The target is mitochondrial thioredoxin from Bilateria, a small redox protein whose active site carries the well-known Trp-Cys-Gly-Pro-Cys motif. The sequence shown may be one domain of it. Throughout this section, structures and effects on binding alike are inferred by computation, not observed in experiment.

Target sequence: MALRPLTRLLQASASVARLHRPPLASPHLLSARQAAPFSTSRVLRFSFNVQDEEDFKDRVLNNTKPVIVDFHATWCGPCKVLAPRLDKVISAKNGDVELAKVDIDNLQEIAMQYDVRAVPTVVGLKDGKVVDTFMGVVDEDILEVFVEKLST

The binder is a 90-residue protein of three helices: DDRLLFRIRIFLDSFLLPFTLALEEMGGDPEKPEEIAEFFVERAEEGAELIRELLESPDFDEEEFFRRMREFMERATEAFDELLERLRRQ

Here is the predicted structure of the unmutated complex.
């Protein structure tokens, strides 16, 4: 089996991005301020799509609850597998944790701030500070453990 | 560099991620890892040629570049999902 095509892809990646191991987790320390999320609706009670940088600041960084941020893109097949698992796990927390969905094609600056390298990438925030991250699709039991780190 | 390099890097790394996960899932099978690798290699060559063609174009347009890259990724993802569905049934 020839490895040359993989080498060519990595070389193209290197010429554009200088293939290297990026810093794995970038703790991002922003001022957290309280923002009252809200209006209760049975369907979307605990998850929302981030609209812009101000929306992210108000609803994620200034949130009084822990927030899980799902970085995704419309072209990302694995993102479509992960999203319903996240929705399910978050719904089971009854408002103790919220889910913010960020489209990396629309909100590139936010994705760059968190050093997002691939989609899906999930970041857990508490008091505006990164607690944990992961990339790729994981099973619901792993998601439960991840979310439990953020719950009081 | 800038936003362009960030977006290109995300496309490339996201393209590799499903391949890695599929090999972890099916790595114990005697033939499936080879079939997954052959599919990925073929798509990777197509992707590398597309990237090279677009970046070397004298009429480079960032939005057209990402439109072509997004279409490529969508097609590759659909084809890979179909392959995985077939392999999981064996």
């Amino acid at each position: 089996m020839a490895l040359r095509p993989l080498t060519r892809l990595l070389q193209a990646s290197a010429s554009v991005a200088r293939l290297h191991r990026p810093p794995l987790a970038s703790p991002h320390l922003l001022s957290a301020r309280q923002a009252a999320p809200f209006s209760t609706s049975r369907v979307l009670r605990f998850s929302f799509n981030v609209q812009d940088e101000e929306d992210f600041k108000d609803r994620v960084l200034n949130n009084t609850k822990p927030v899980i941020v799902d970085f995704h893109a419309t072209w990302c097949g694995p993102c479509k597998v992960l999203a319903p698992r996240l929705d399910k796990v978050i719904s089971a927390k009854n408002g103790d944790v919220e889910l913010a969905k960020v489209d990396i094609d629309n909100l590139q600056e936010i994705a760059m701030q968190y050093d997002v390298r691939a989609v899906p990438t999930v970041v857990g925030l508490k008091d505006g500070k990164v607690v944990d991250t992961f990339m790729g699709v994981v099973d619901e039991d792993i998601l439960e453990v991840f979310v439990e780190k953020l719950s009081t | 560099d800038d936003r362009l390099l960030f977006r290109i890097r995300i496309f490339l790394d996201s393209f590799l991620l499903p391949f890695t996960l599929a090999l972890e899932e099916m790595g114990g099978d005697p033939e499936k890892p080879e079939e997954i690798a052959e599919f990925f290699v073929e798509r990777a060559e197509e992707g590398a040629e597309l990237i090279r063609e677009l970046l070397e174009s004298p009429d480079f347009d960032e939005e057209e570049f990402f439109r072509r890259m997004r279409e490529f990724m969508e097609r590759a993802t659909e084809a890979f999902d179909e392959l995985l569905e077939r392999l999981r049934r064996q």

The site on the target combines several surfaces. An N-terminal helix offers Pro5, Leu6, Leu9, Ser13 and Val16, which are mostly greasy. Beside it lie the active-site loop with Trp75, a helix with Gln108, Ala111 and Met112, and a loop running from Val116 to Val119. Acidic Asp105 and basic Arg8 and Arg117 add charge. In the starting model, helix 1 of the binder makes most of the contacts: its Phe6 lies on target Ala111 and Met112, its Ile10 and Phe11 meet Trp75, and its Leu12 and Phe15 reach Leu9. Helix 2 touches the N-terminal helix, and helix 3 leans on Trp75.

Each design below is compared with the incumbent, the best design so far, and a mutation is carried forward only if it is predicted to bind better.

## Design 1: Ile10Leu

The predicted affinity conferred by Ile10Leu exceeds that of the starting design, so the mutation is kept. Residue 10 lies on helix 1 of the binder, where isoleucine packs against target Trp75, Val116 and Arg117. Leucine keeps Trp75 and Arg117, gives up Val116, and reaches Ile104 and Ala118 as the pose shifts. The two side chains are equal in size and greasiness, so the gain probably comes from the different branching, which suits this mixed pocket better.

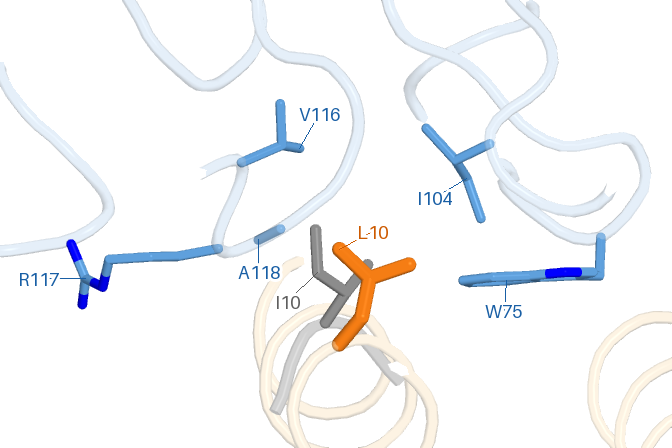
Close-up of Ile10Leu, with the old side chain in gray, the new one in orange, and target residues Trp75, Ile104, Val116, Arg117 and Ala118 in blue. These views use one predicted model apiece and draw its polar contacts as dashes; only those that persist from model to model count as bonds in the text.

## Design 2: Glu24His

Glu24His leaves the predicted hold of the binder on the target looser than the incumbent's, and the mutation is dropped. Glu24 sits towards the end of helix 1, resting against target Pro27. Histidine finds no lasting contact with the target, and the pose moves. The loss of that one contact may account for the result, though the shift makes this uncertain.

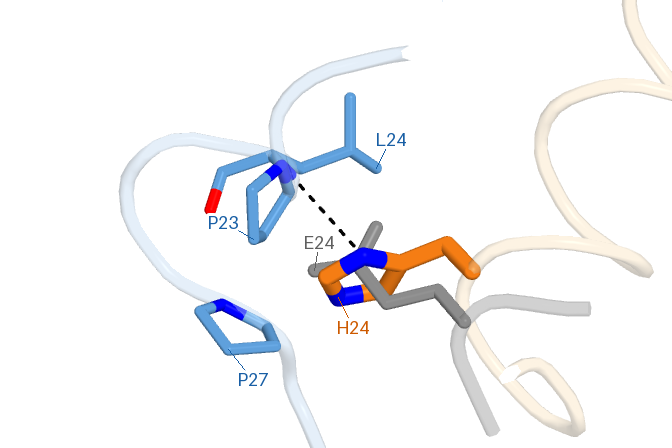
Close-up of Glu24His, with target residues Pro23, Leu24 and Pro27.

## Design 3: Arg9Glu

The Arg9Glu variant shows reduced predicted binding to the target, and the incumbent stands. Arg9, on helix 1, only grazes target Arg117, a residue of like charge. Glutamate reverses the charge and forms a salt bridge with Arg117, which on its own should help. The contacts therefore do not explain the result; a local charge match is evidently not enough here.

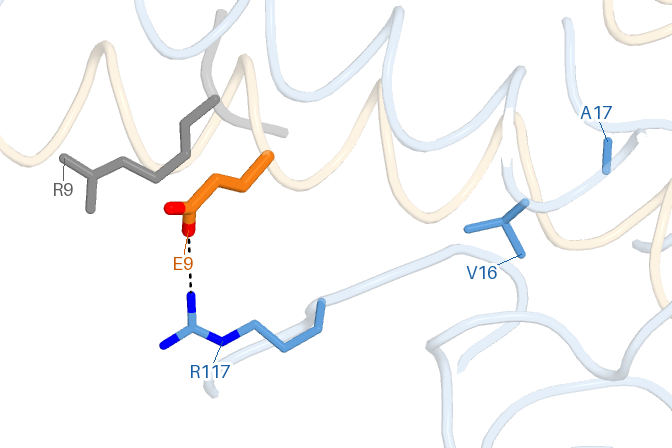
Close-up of Arg9Glu, with target residues Val16, Ala17 and Arg117.

## Design 4: Phe6Leu

The consequence of Phe6Leu is strongly weakened predicted binding, and the incumbent is unchanged. Phe6, near the start of helix 1, lies against target Ala111, Met112 and Val116. With leucine the model no longer places the binder with any confidence, so there are no new contacts to compare. The likely reason is that leucine lacks the broad aromatic face that covers this greasy patch.

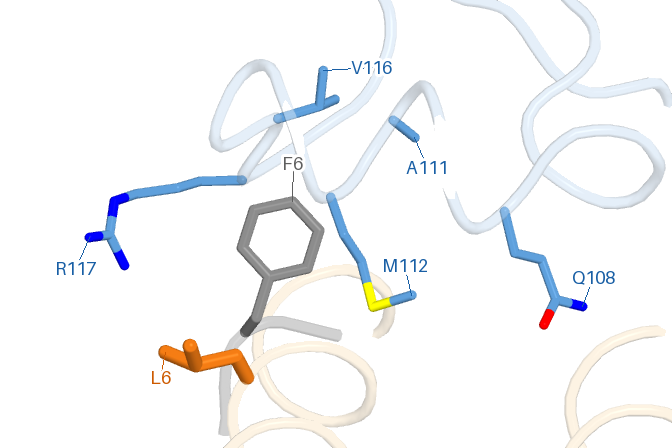
Close-up of Phe6Leu, with target residues Gln108, Ala111, Met112, Val116 and Arg117.

## Design 5: Phe6Ile

Where Phe6Ile is made, this binder's predicted affinity slips a long way, and the incumbent stays. The starting point is the same phenylalanine over target Ala111, Met112 and Val116. Isoleucine is also greasy but smaller and not aromatic, and again no trustworthy placement emerges. Greasiness alone, it seems, does not satisfy this position.

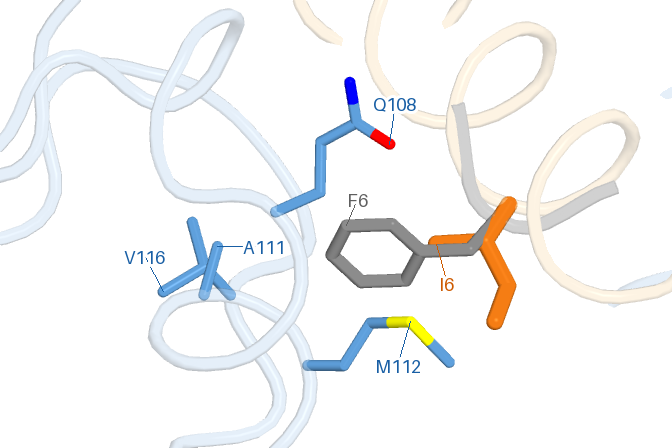
Close-up of Phe6Ile, laid onto the earlier design's pose, with target residues Gln108, Ala111, Met112 and Val116.

## Design 6: Glu74Asp

Predicted affinity of the binder for the target following Glu74Asp, with the incumbent as reference, decreases greatly, and the mutation is not kept. Glu74 is on helix 3, where its side chain packs against target Trp75. Aspartate preserves the negative charge on a shorter side chain, yet the model loses confidence in the whole arrangement. Without a reliable pose, the contacts cannot say why so small a change costs so much.

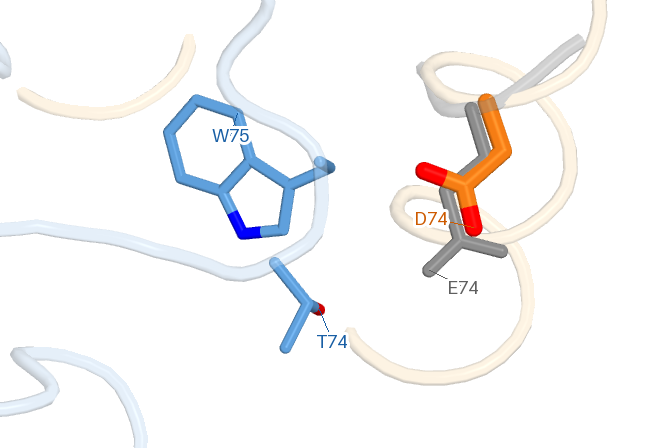
Close-up of Glu74Asp, laid onto the earlier design's pose, with target residues Thr74 and Trp75.

## Design 7: Arg88Leu

The predicted affinity conferred by Arg88Leu trails far behind that of the incumbent, which remains in place. Arg88 lies near the end of helix 3 and has no steady contact with the target. Replacing its positive charge with a greasy side chain leaves the binder without a confident placement. Since no interface contact is lost at this residue, the contacts leave the drop unexplained.

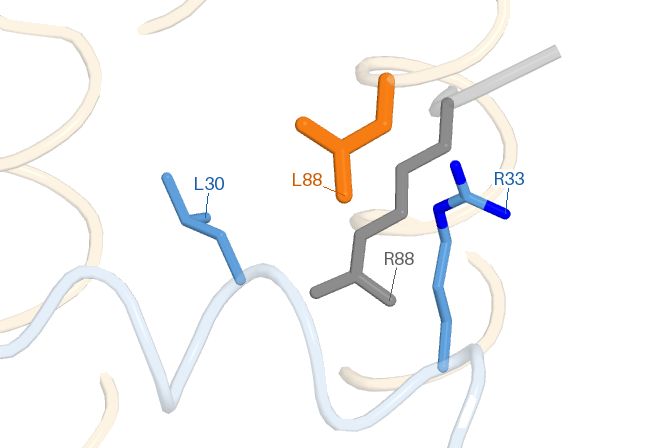
Close-up of Arg88Leu, with target residues Leu30 and Arg33.

## Design 8: Glu25Gln

Glu25Gln leaves the predicted hold of the binder on the target much looser than the incumbent's, and it is set aside. Glu25, late in helix 1, makes no steady contact with the target. Glutamine is nearly the same size but neutral, and once more the model settles on no dependable pose. The charge is the main thing removed, but nothing in the contacts shows what it was doing.

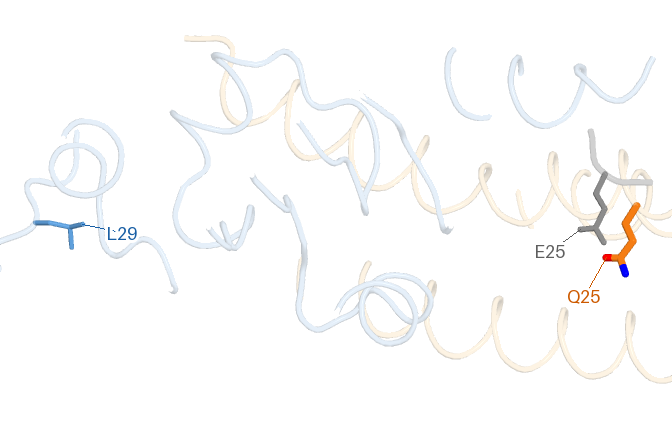
Close-up of Glu25Gln, with target residue Leu29.

## Design 9: Phe6Trp

The Phe6Trp variant shows improved predicted binding to the target and becomes the incumbent. Phenylalanine at this position covers target Ala111, Met112 and Val116. Tryptophan still packs on Ala111 and Met112, adds Gln108, and its side chain hydrogen-bonds to the backbone of Val116, while the pose shifts. The likely advantage is a larger aromatic surface that also carries a polar group.

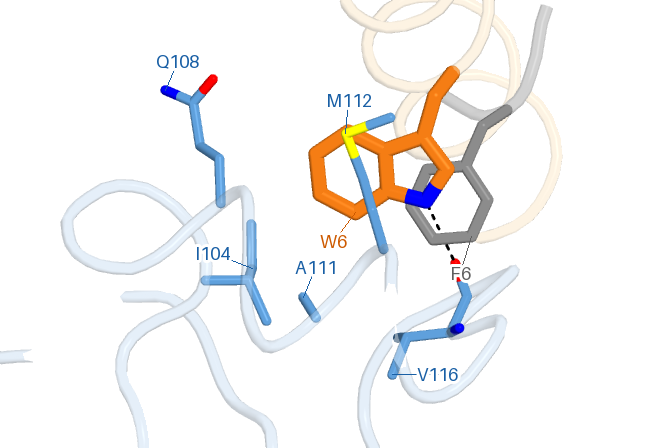
Close-up of Phe6Trp, with target residues Ile104, Gln108, Ala111, Met112 and Val116.

## Design 10: Thr77Ser

The consequence of Thr77Ser is strengthened predicted binding, and the mutation joins the incumbent. Thr77, on helix 3, hydrogen-bonds through its side chain to the backbone of target Trp75. In the new pose serine, which is smaller but still has a hydroxyl, makes only slight contact with Trp75 and Gly77, and the binder's Leu10 loses Val116. These contacts point the other way, so they do not account for the gain.

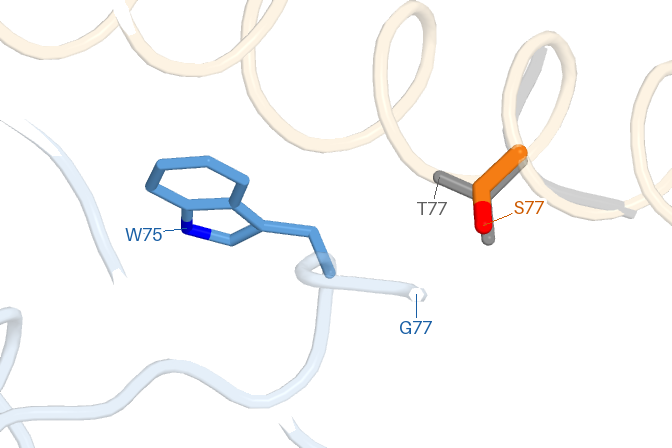
Close-up of Thr77Ser, with the old binder laid onto the new pose and target residues Trp75 and Gly77.

## Design 11: Asp13Pro

Where Asp13Pro is made, this binder's predicted affinity slips severely, and the incumbent holds. Asp13 is in helix 1 and merely brushes target Arg117 and Ala118, as proline does after it. The changes lie elsewhere: the binder's Leu10 trades Trp75 for Val116, and its Leu12 loses target Leu9 and Leu10. Proline fits poorly inside a helix, so a disturbed helix 1 is the probable cause.

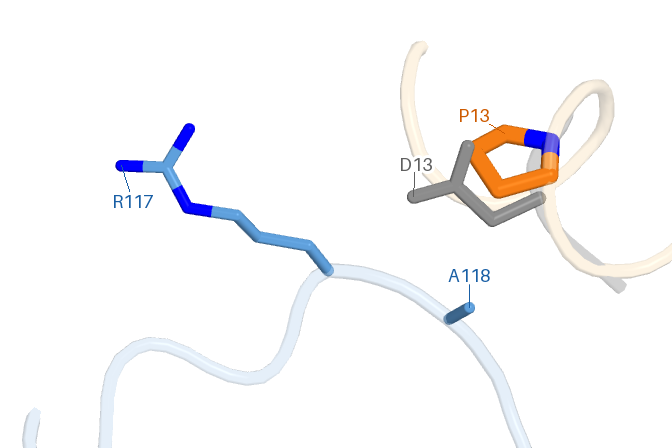
Close-up of Asp13Pro, with the old binder laid onto the new pose and target residues Arg117 and Ala118.

## Design 12: Pro18Met

Predicted affinity of the binder for the target following Pro18Met, with the incumbent as reference, increases, and methionine is carried forward. Residue 18 is on helix 1 and packs against target Pro78 both before and after the mutation. The pose shifts, and the binder's Leu12 gives up target Leu10. Methionine's longer, flexible, greasy side chain may cover Pro78 better, though the list of contacts shows no net gain.

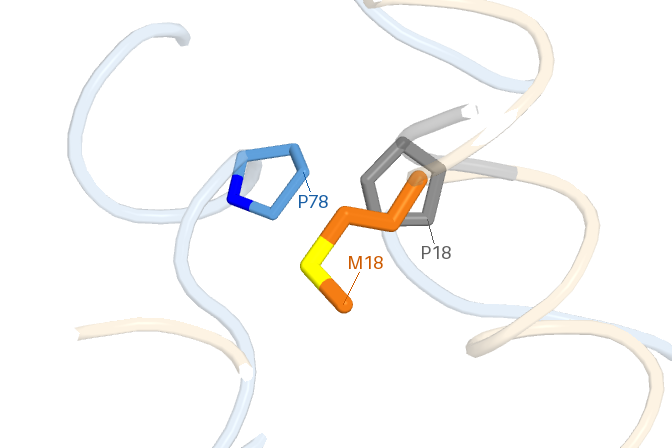
Close-up of Pro18Met, with the old binder laid onto the new pose and target residue Pro78.

## Design 13: Glu74Ala

The predicted affinity conferred by Glu74Ala roughly equals that of the incumbent, which is retained. Glu74 of helix 3 packs against target Trp75, and the small, uncharged alanine still does so, although the binder's Leu10 loses its own contact with Trp75 as the pose moves. A negative charge is apparently not essential here. Nor can shortness alone explain the poor showing of aspartate, since alanine is shorter still.

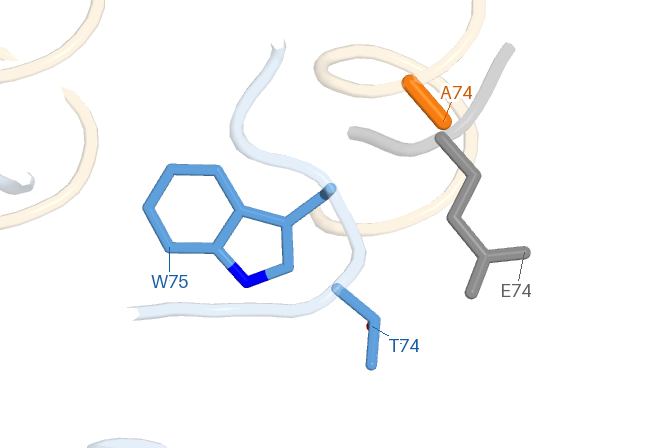
Close-up of Glu74Ala, with target residues Thr74 and Trp75.

## Design 14: Glu82Ala

Glu82Ala leaves the predicted hold of the binder on the target about as it was, and the incumbent is not replaced. Residue 82, on helix 3, has no steady contact with the target as glutamate or as alanine. The pose shifts, and the binder's Phe15 and Val41 lose target Leu9 and Pro5 respectively. Losing charge at a position away from the target probably matters little.

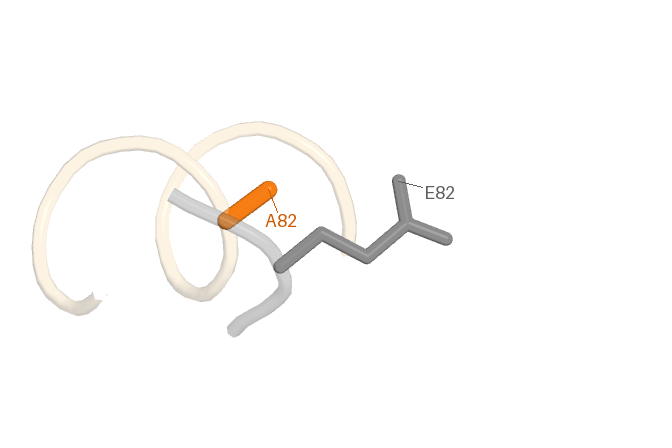
Close-up of Glu82Ala, with no target residue near enough to be drawn.

## Design 15: Leu16Glu

The Leu16Glu variant shows essentially unchanged predicted binding to the target, and the incumbent stays. Leu16, on helix 1, packs on target Leu6 and Leu9. Glutamate, charged and polar, keeps neither contact, and the neighbouring Phe15 of the binder also loses Leu9. A clear penalty would be the natural expectation, and the contacts do not show what offsets it.

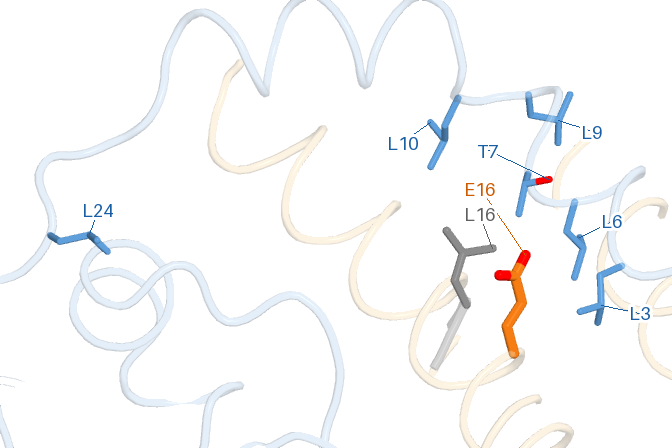
Close-up of Leu16Glu, with target residues Leu3, Leu6, Thr7, Leu9, Leu10 and Leu24.

## The final design

The best design combines Phe6Trp, Ile10Leu, Pro18Met and Thr77Ser, and its predicted binding is far better than that of the starting design: DDRLLWRIRLFLDSFLLMFTLALEEMGGDPEKPEEIAEFFVERAEEGAELIRELLESPDFDEEEFFRRMREFMERASEAFDELLERLRRQ

Its modelled interface is confident. Ser77 now hydrogen-bonds to the backbone of target Gly77, and Ser14 does the same to that of Val119.

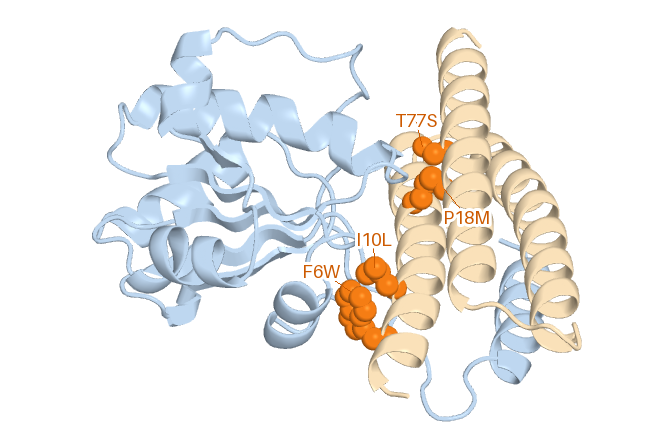
The whole final complex, with the target in pale blue, the binder in pale orange, and the mutated side chains as orange spheres.

## What this target wants from a binder

The predictions favor a greasy, partly aromatic helix 1 as the core of the interface. Position 6 wants a large aromatic over target Gln108, Ala111 and Met112: tryptophan is predicted to beat phenylalanine, while leucine and isoleucine fail badly. Position 10 wants leucine rather than isoleucine, among Trp75, Ile104, Arg117 and Ala118. Position 18 favors methionine over proline against Pro78. On helix 3, position 77 favors serine over threonine, for reasons the contacts leave open.

Phe11 and Ser14 also meet Trp75 in the final model, but neither was varied, so their importance is only suggested. Position 16 tolerates glutamate despite its greasy surroundings, and position 82 tolerates alanine. Position 74 accepts glutamate or alanine but not, as tested, aspartate.

Best avoided are proline at position 13, inside helix 1, and the tested replacements of Arg9, Glu24, Glu25 and Arg88. The last two make no steady contact when mutated, yet their loss is predicted to be very costly. Contacts alone are therefore an incomplete guide to this target.